The binder covers a surface of strands and loops, rich in aromatic and charged side chains, on a bacterial CENP-V/GFA domain-containing protein. It is a helical minibinder of 92 residues.

Target sequence: MLEGTCLCGSVRWNLSSIPTSATACSCTACRRYGTLWAYGWEGEEVTLSGQTTAFVRGDSLSFNFCPACGNVSHWRGLGTNEQGKRRVAVNLRLTEPGPIENVPIRHFDGLDSWESRPDDGKCVKDMWF

Starting binder, the first working design: NIHLKRVKLVKKLLKKAKKLAKVAGKKGGKKIVKKQARKILRKLIKAGVVSKDQVFAFAPAAFIEATGEEIVSMLKQFLRNALRREARLARQ

Predicted structure:
Amino acid sequence: MLEGTCLCGSVRWNLSSIPTSATACSCTACRRYGTLWAYGWEGEEVTLSGQTTAFVRGDSLSFNFCPACGNVSHWRGLGTNEQGKRRVAVNLRLTEPGPIENVPIRHFDGLDSWESRPDDGKCVKDMWF
Amino acid sequence: NIHLKRVKLVKKLLKKAKKLAKVAGKKGGKKIVKKQARKILRKLIKAGVVSKDQVFAFAPAAFIEATGEEIVSMLKQFLRNALRREARLARQ
């Protein structure tokens, strides 16, 4: 189990397990936020708690940040899939780096191709520090 | 009426997405689903049904660490939402 908290501690997420990749997305929002994402389904792998303010993007999702300290905590789908499941992603920068330092980086072109680049051998520790 | 034209397009693309469900769980099916989903999304942008902004966060979340079946499920819902919106606009 992996836990992340915003800078002031009021917003929290939990992952049921260490993620298999940390995604660096090049889209305009993710580049500006500087986030590393782990993706999952709300109420399954991912639980979310604490009050956030939502920045809704493109009628599809919201980026959620702590109103007190400004940390971007998670991405949350505005709707659910056919099974009633909601897609979410958590900002891995909110967790301590030790448990995830060797998790490989997924470089995803969120801007144009919507494809992952070939694995370059970089891990979280190479982009964190 | 541009919105009626867009409704026809989205219905056609939703039919294509439903067919992807047949291969989604098979070996190699995930790659096929991702490739076809990208094509569908580009057609929607080109036709003005959705903007690039509307696809930005949806596409990576759909394509990353999801099964082919989950991708198809999310894509179908995305298309249904687009269909509802275009149908509503067509009535105005």
């Amino acid at each position: 189990m992996l836990e992340g908290t915003c800078l002031c501690g009021s917003v929290r997420w939990n992952l049921s397990s260490i993620p298999t990749s940390a995604t660096a997305c090049s889209c305009t929002a993710c580049r500006r936020y500087g986030t590393l994402w782990a993706y999952g389904w709300e109420g399954e792998e991912v639980t979310l708690s604490g009050q956030t303010t939502a920045f809704v993007r493109g009628d599809s999702l919201s980026f959620n940040f702590c109103p007190a300290c400004g940390n971007v905590s998670h991405w949350r789908g505005l709707g659910t899939n056919e099974q009633g499941k909601r897609r979410v992603a958590v900002n891995l920068r909110l967790t301590e780096p030790g448990p995830i330092e060797n998790v490989p980086i997924r470089h995803f072109d969120g801007l144009d191709s919507w494809e992952s680049r070939p694995d370059d051998g970089k891990c979280v520790k190479d982009m964190w520090f | 009426n541009i919105h009626l034209k867009r409704v026809k397009l989205v219905k056609k693309l939703l039919k294509k997405a439903k067919k992807l469900a047949k291969v989604a769980g098979k070996k190699g099916g995930k790659k096929i689903v991702k490739k076809q989903a990208r094509k569908i999304l580009r057609k929607l942008i080109k036709a003005g049904v959705v903007s690039k902004d509307q696809v930005f966060a949806f596409a990576p979340a759909a394509f990353i660490e999801a099964t082919g079946e989950e991708i198809v499920s999310m894509l179908k819902q995305f298309l249904r939402n687009a269909l509802r919106r275009e149908a509503r606009l067509a009535r105005q």

All structures here, and every gain, loss or tie, are computed rather than measured.

## Step 1: Position 80

Binder Arg80 forms a salt bridge with target Glu82. What verdict would you give arginine 80 to serine?

Prediction: Neutral; modelled binding is flat. Ser80 makes no lasting contact, suggesting that the bridge is dispensable. The working design stays.

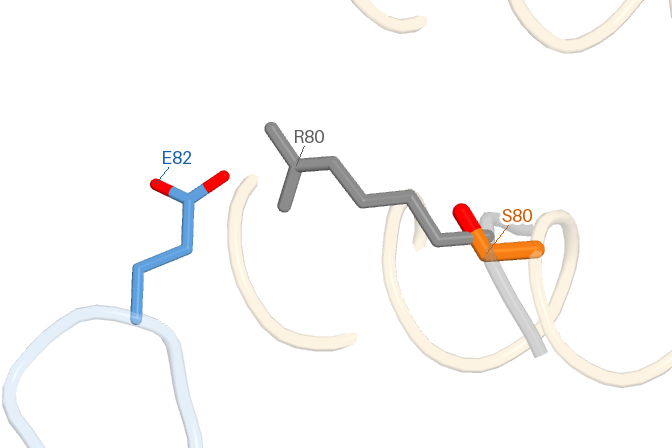
Arginine 80 to serine near target Glu82, with the old side chain gray, the new one orange and target residues blue. Here and below, any dashes link polar atoms that lie close in one sampled model; the description keeps to bonds found in a majority of the models.

## Step 2: Positions 61 and 78

Binder Ala61 touches target Trp75 and has a backbone hydrogen bond to Arg87; binder Phe78 grazes target Ser60. Evaluate alanine 61 to phenylalanine with phenylalanine 78 to leucine: better, worse or equivalent?

Prediction: Equivalent, and neither is kept. Phe61 meets target Tyr39, Trp75 and Arg87, while Leu78 has no stable partner. Contacts lost by binder Ile64 and Glu65 may offset the added packing.

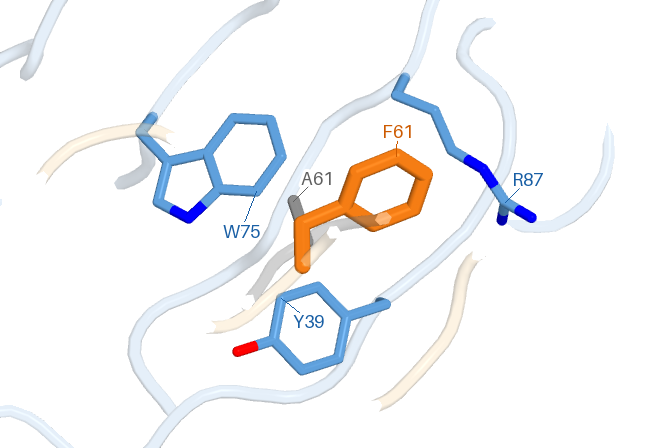
Alanine 61 to phenylalanine, with target Tyr39, Trp75 and Arg87.

## Step 3: Position 80

Binder Arg80 still pairs with target Glu82. Is the arginine 80 to alanine variant worse than the working design?

Prediction: No, they are comparable, and arginine stays. Alanine gives up the bridge as serine does, again implying that it contributes little.

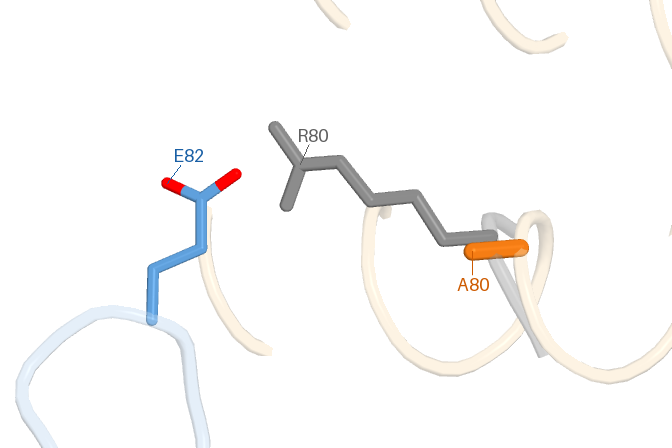
Arginine 80 to alanine, with target Glu82.

## Step 4: Position 60

Binder Pro60 rests against target Phe108. How does proline 60 to histidine affect predicted binding strength?

Prediction: It increases, and the mutation joins the working design. His60 touches target Cys25, Trp37, Tyr39 and Trp75, hydrogen bonding to both tryptophans. Its ring probably suits this aromatic pocket by supplying both a flat surface and polar nitrogens.

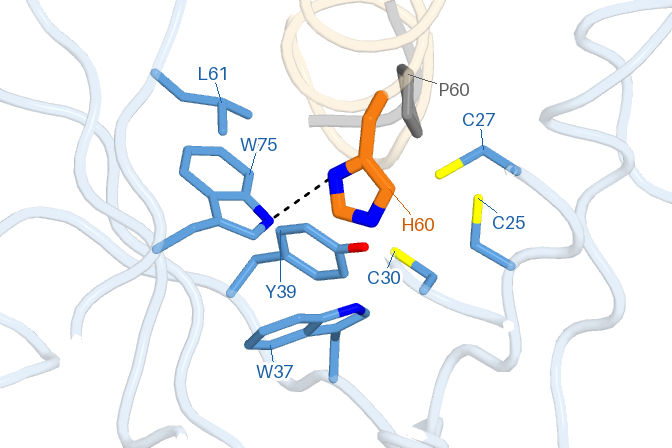
Proline 60 to histidine, with target Cys25, Trp37, Tyr39 and Trp75.

## Step 5: Position 42

Binder Arg42 lies against target Trp114. Is the binder improved by arginine 42 to glutamate?

Prediction: It appears not; computed binding worsens, so arginine stays. Glu42 loses the contact. It is shorter, cannot offer the ring a positive charge, and may be repelled by nearby target Asp112.

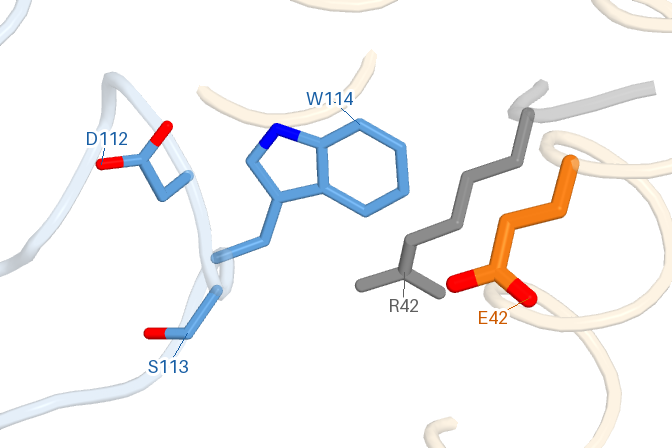
Arginine 42 to glutamate, with target Asp112, Ser113 and Trp114.

## Step 6: Position 52

Binder Lys52 has no persistent target contact in the working design. Does lysine 52 to arginine improve recognition?

Prediction: No; recognition is essentially unaffected, and lysine stays. Arg52 forms a salt bridge with target Asp112 and a hydrogen bond to the Leu111 backbone. Losses elsewhere, including the bridge from binder Arg85 to target Asp59, may cancel these gains.

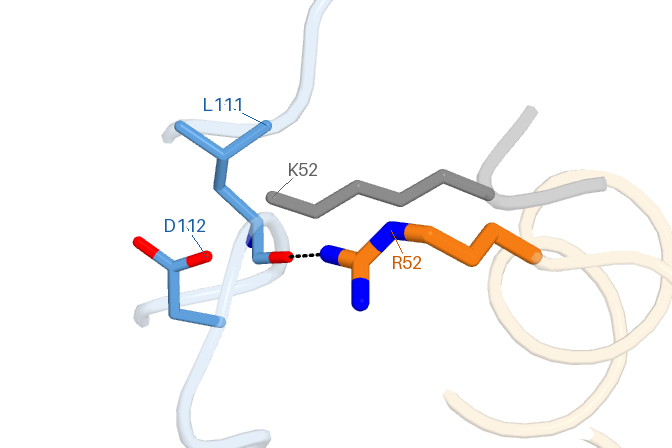
Lysine 52 to arginine, with target Leu111 and Asp112.

## Step 7: Position 61

Binder Ala61 now only brushes target Leu61 and Trp75. What is your verdict on alanine 61 to tyrosine?

Prediction: Neutral; expected binding is level, and alanine stays. Tyr61 reaches target Trp41 and Arg87, but binder Glu65 loses hydrogen bonds. As in step 2, a large ring seems to trade one contact for another.

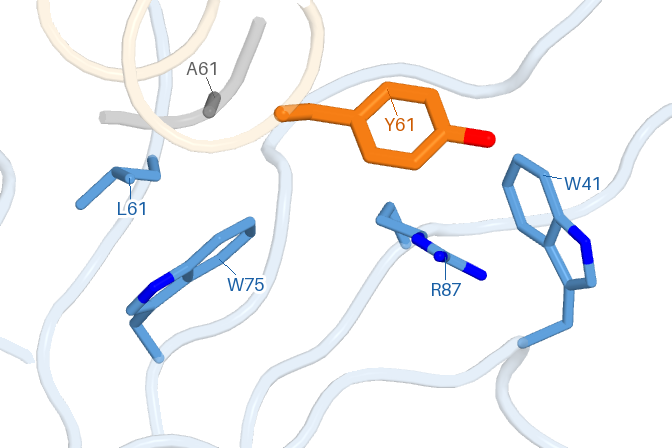
Alanine 61 to tyrosine, with target Trp41, Leu61, Trp75 and Arg87.

## Step 8: Position 53

Binder Asp53 makes a salt bridge with target Arg57. Does aspartate 53 to glutamate give a better, worse or equivalent binder?

Prediction: Equivalent, so aspartate stays. Glu53 preserves the bridge, which suggests that either length of acid serves.

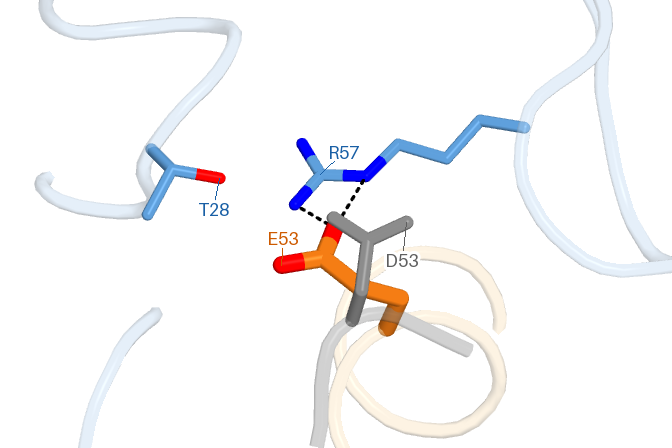
Aspartate 53 to glutamate, with target Thr28 and Arg57.

## Step 9: Position 63

Binder Phe63, ending helix 3, sits against target Phe108 and Trp114. Is the phenylalanine 63 to glycine variant worse than the working design?

Prediction: Yes, far worse, and it is discarded. Gly63 holds neither ring. Lost aromatic packing is the likely cause, and glycine's flexibility may also loosen the helix.

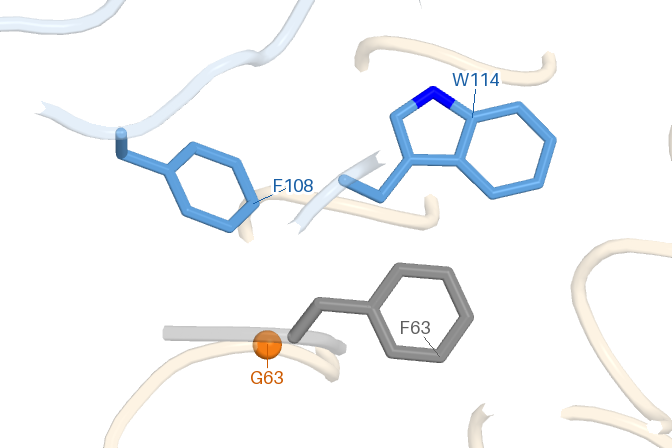
Phenylalanine 63 to glycine, with target Phe108 and Trp114.

## Step 10: Positions 65 and 66

In the following binder loop, Glu65 contacts target Ser21, Tyr39, Arg87 and Arg106, while Ala66 skims target Arg87. Is the binder improved by glutamate 65 to aspartate with alanine 66 to tyrosine?

Prediction: Apparently not; little changes, and neither is kept. Asp65 touches target Tyr39 and pairs with Arg87 but releases Ser21 and Arg106. Binder Tyr66 may compensate by leaning on target Trp41 and Arg87.

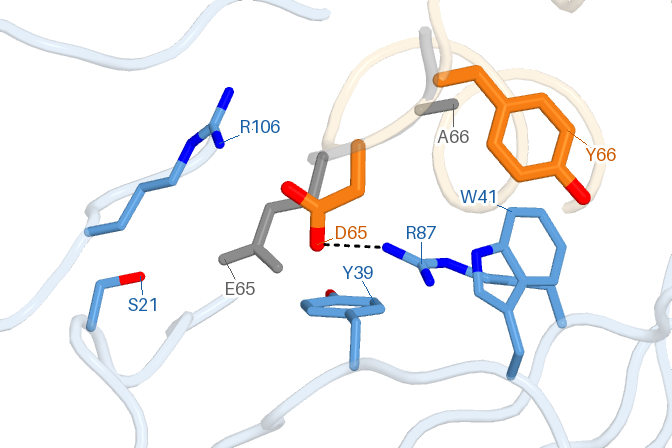
Glutamate 65 to aspartate and alanine 66 to tyrosine, with target Tyr39, Trp41, Arg87 and Arg106.

## Step 11: Position 38

Binder Arg38 lies along target Trp114 and Glu115, hydrogen bonding to the tryptophan's backbone. Does arginine 38 to methionine confer better recognition?

Prediction: No; recognition is about the same, and arginine stays. Met38 retains the packing, while binder Lys34 takes over the hydrogen bond and pairs with target Glu115, possibly covering the loss.

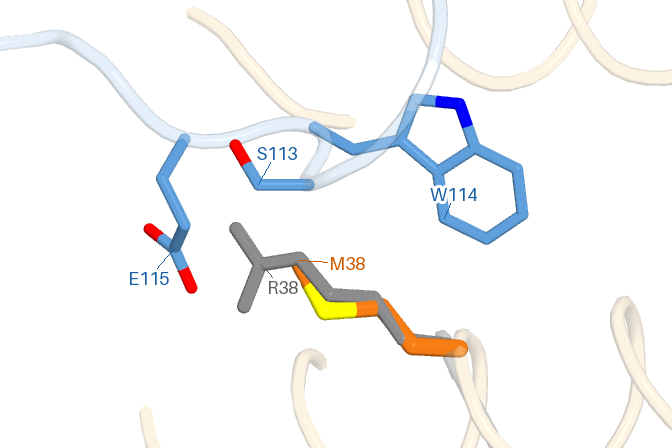
Arginine 38 to methionine, with target Ser113, Trp114 and Glu115.

## Step 12: Positions 64 and 66

Binder Ile64 touches target Thr23, Tyr39 and Phe108; binder Ala66 hardly reaches target Arg87. How would you judge isoleucine 64 to proline with alanine 66 to leucine?

Prediction: Favourable; modelled binding goes up, and both are carried forward. Pro64 keeps target Tyr39 and Phe108 and adds a backbone hydrogen bond to Arg106. Binder Leu66 covers target Trp41 and Arg87. Proline may stiffen the loop while leucine adds nonpolar contact, but neither effect is isolated.

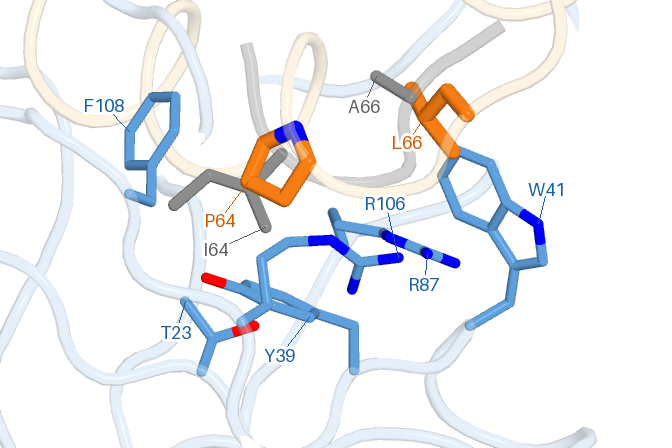
Isoleucine 64 to proline and alanine 66 to leucine, with target Tyr39, Trp41, Arg87, Arg106 and Phe108.

## Step 13: Positions 64 and 65

Binder Pro64 holds those contacts, and Glu65 meets target Ser21 and Tyr39 while forming a salt bridge with Arg87. Evaluate proline 64 to histidine with glutamate 65 to aspartate: better, worse or equivalent?

Prediction: Much worse, so both are dropped. His64 still touches target Tyr39 and Phe108, and both new residues make backbone hydrogen bonds to Arg87, but the glutamate's interactions vanish. That loss, a looser loop or both could be responsible.

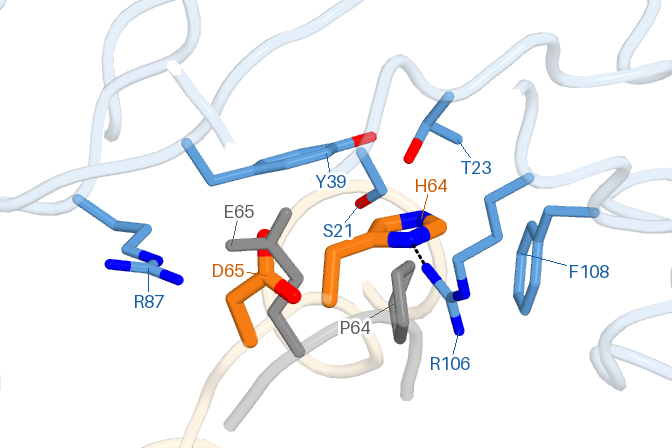
Proline 64 to histidine and glutamate 65 to aspartate, with target Ser21, Tyr39, Arg87 and Phe108.

## Step 14: Position 56

Binder Phe56 nestles among target Cys27, Arg57, Leu61 and Phe63. Does phenylalanine 56 to serine fall below the working design?

Prediction: No, they are comparable; phenylalanine stays. Ser56 hydrogen bonds to the backbone of target Gly110. The contacts do not readily explain why losing so much packing costs so little.

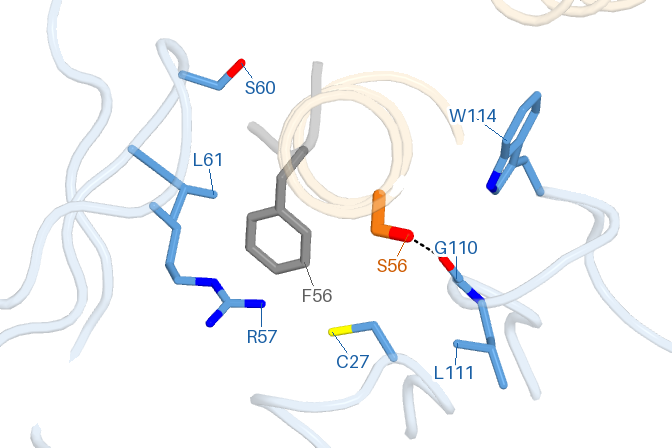
Phenylalanine 56 to serine, with target Cys27, Arg57, Leu61 and Gly110.

## Step 15: Position 73

Binder Ser73, in helix 4, hydrogen bonds to target Gln83 and the Glu82 backbone. What impact does serine 73 to proline have?

Prediction: Computed binding strength is largely unaffected, and serine stays. Pro73 simply rests on target Glu82, so those hydrogen bonds seem to matter little.

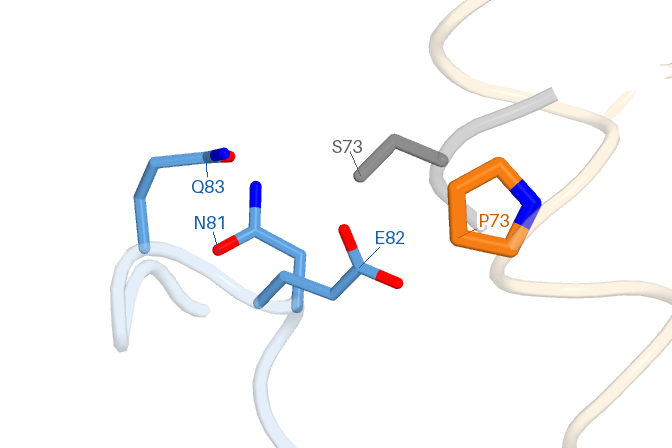
Serine 73 to proline, with target Asn81, Glu82 and Gln83.

## Step 16: Position 65

Binder Glu65 hydrogen bonds to target Ser21, touches Tyr39 and pairs with Arg87. Is glutamate 65 to isoleucine an improvement?

Prediction: It appears not; expected binding weakens, and glutamate stays. Ile65 lies against target Tyr39 and Arg87 without the hydrogen bond or salt bridge. Nonpolar contact probably cannot replace an acid beside this arginine.

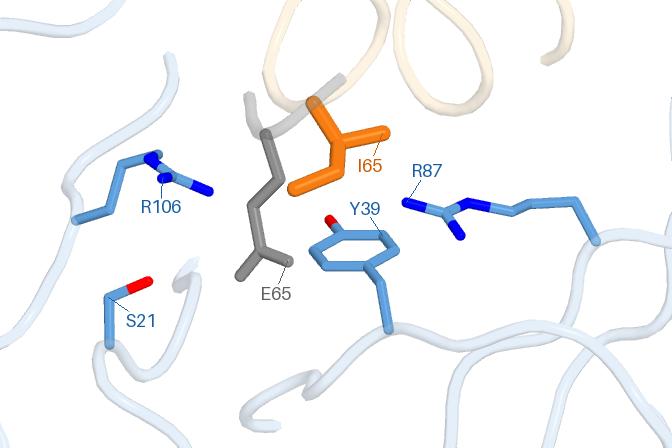
Glutamate 65 to isoleucine, with target Ser21, Tyr39, Arg87 and Arg106.

## Step 17: Position 76

Binder Lys76 lies against target Glu82 in a salt bridge. Does lysine 76 to arginine sharpen recognition?

Prediction: No; recognition is similar, and lysine stays. Arg76 makes the same interactions, so the two positive side chains look interchangeable.

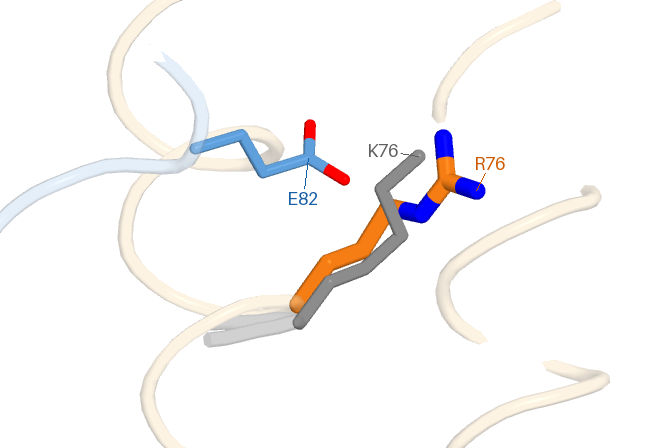
Lysine 76 to arginine, with target Glu82.

## Step 18: Position 57

Binder Ala57 touches target Ser60 and Leu61, with a backbone hydrogen bond to the serine. What does alanine 57 to aspartate do to predicted binding strength?

Prediction: It increases, and the mutation is kept. Asp57 stays against target Leu61 and gains packing and a salt bridge with target Arg57. Binder Asp53 also pairs with that arginine, so better charge complementarity is the likely reason.

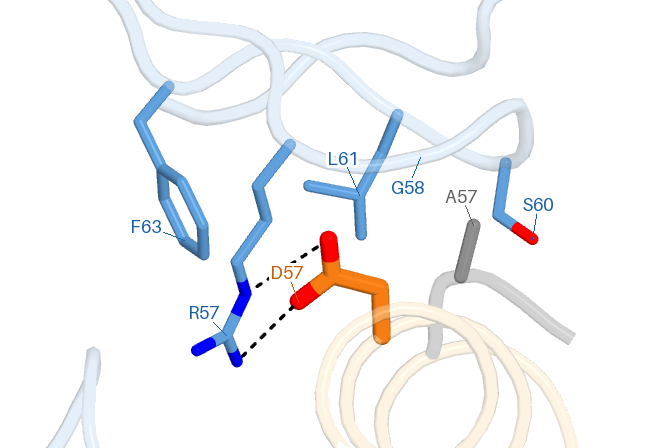
Alanine 57 to aspartate, with target Arg57, Ser60 and Leu61.

## The resulting design

The best design overall ranks far above the start in the predictions. It combines proline 60 to histidine, isoleucine 64 to proline, alanine 66 to leucine and alanine 57 to aspartate.

Final sequence: NIHLKRVKLVKKLLKKAKKLAKVAGKKGGKKIVKKQARKILRKLIKAGVVSKDQVFDFAHAAFPELTGEEIVSMLKQFLRNALRREARLARQ

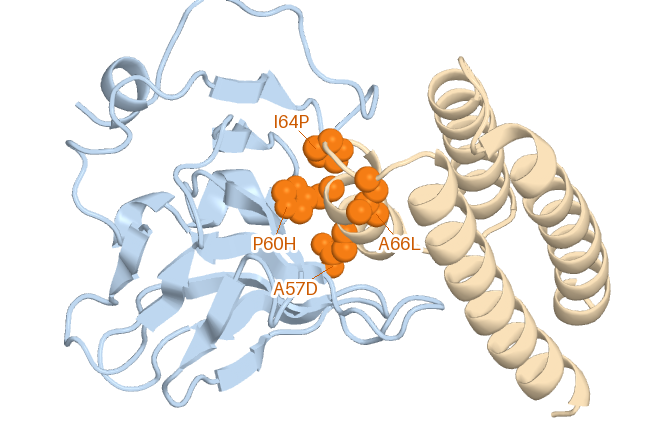
The final complex, with the target pale blue, the binder pale orange and side chains that differ from the start as orange spheres.

The predictions favour an interface centred on binder helix 3 and the loop after it. They favour histidine at 60 for the target's aromatic pocket, phenylalanine at 63 against target Phe108 and Trp114, and acids at 53 and 57 around target Arg57. In the loop, the preferred combination is proline at 64 and leucine at 66, flanking a glutamate that reaches target Arg87 and Arg106. From helix 2, binder Arg42 helps enclose target Trp114.

Binder positions 38, 52, 56, 73, 76 and 80 tolerate the substitutions tried, and larger rings at 61 bring no predicted gain. The changes to avoid are glutamate at 42, isoleucine at 65 and, above all, glycine at 63 or histidine at 64 combined with aspartate at 65.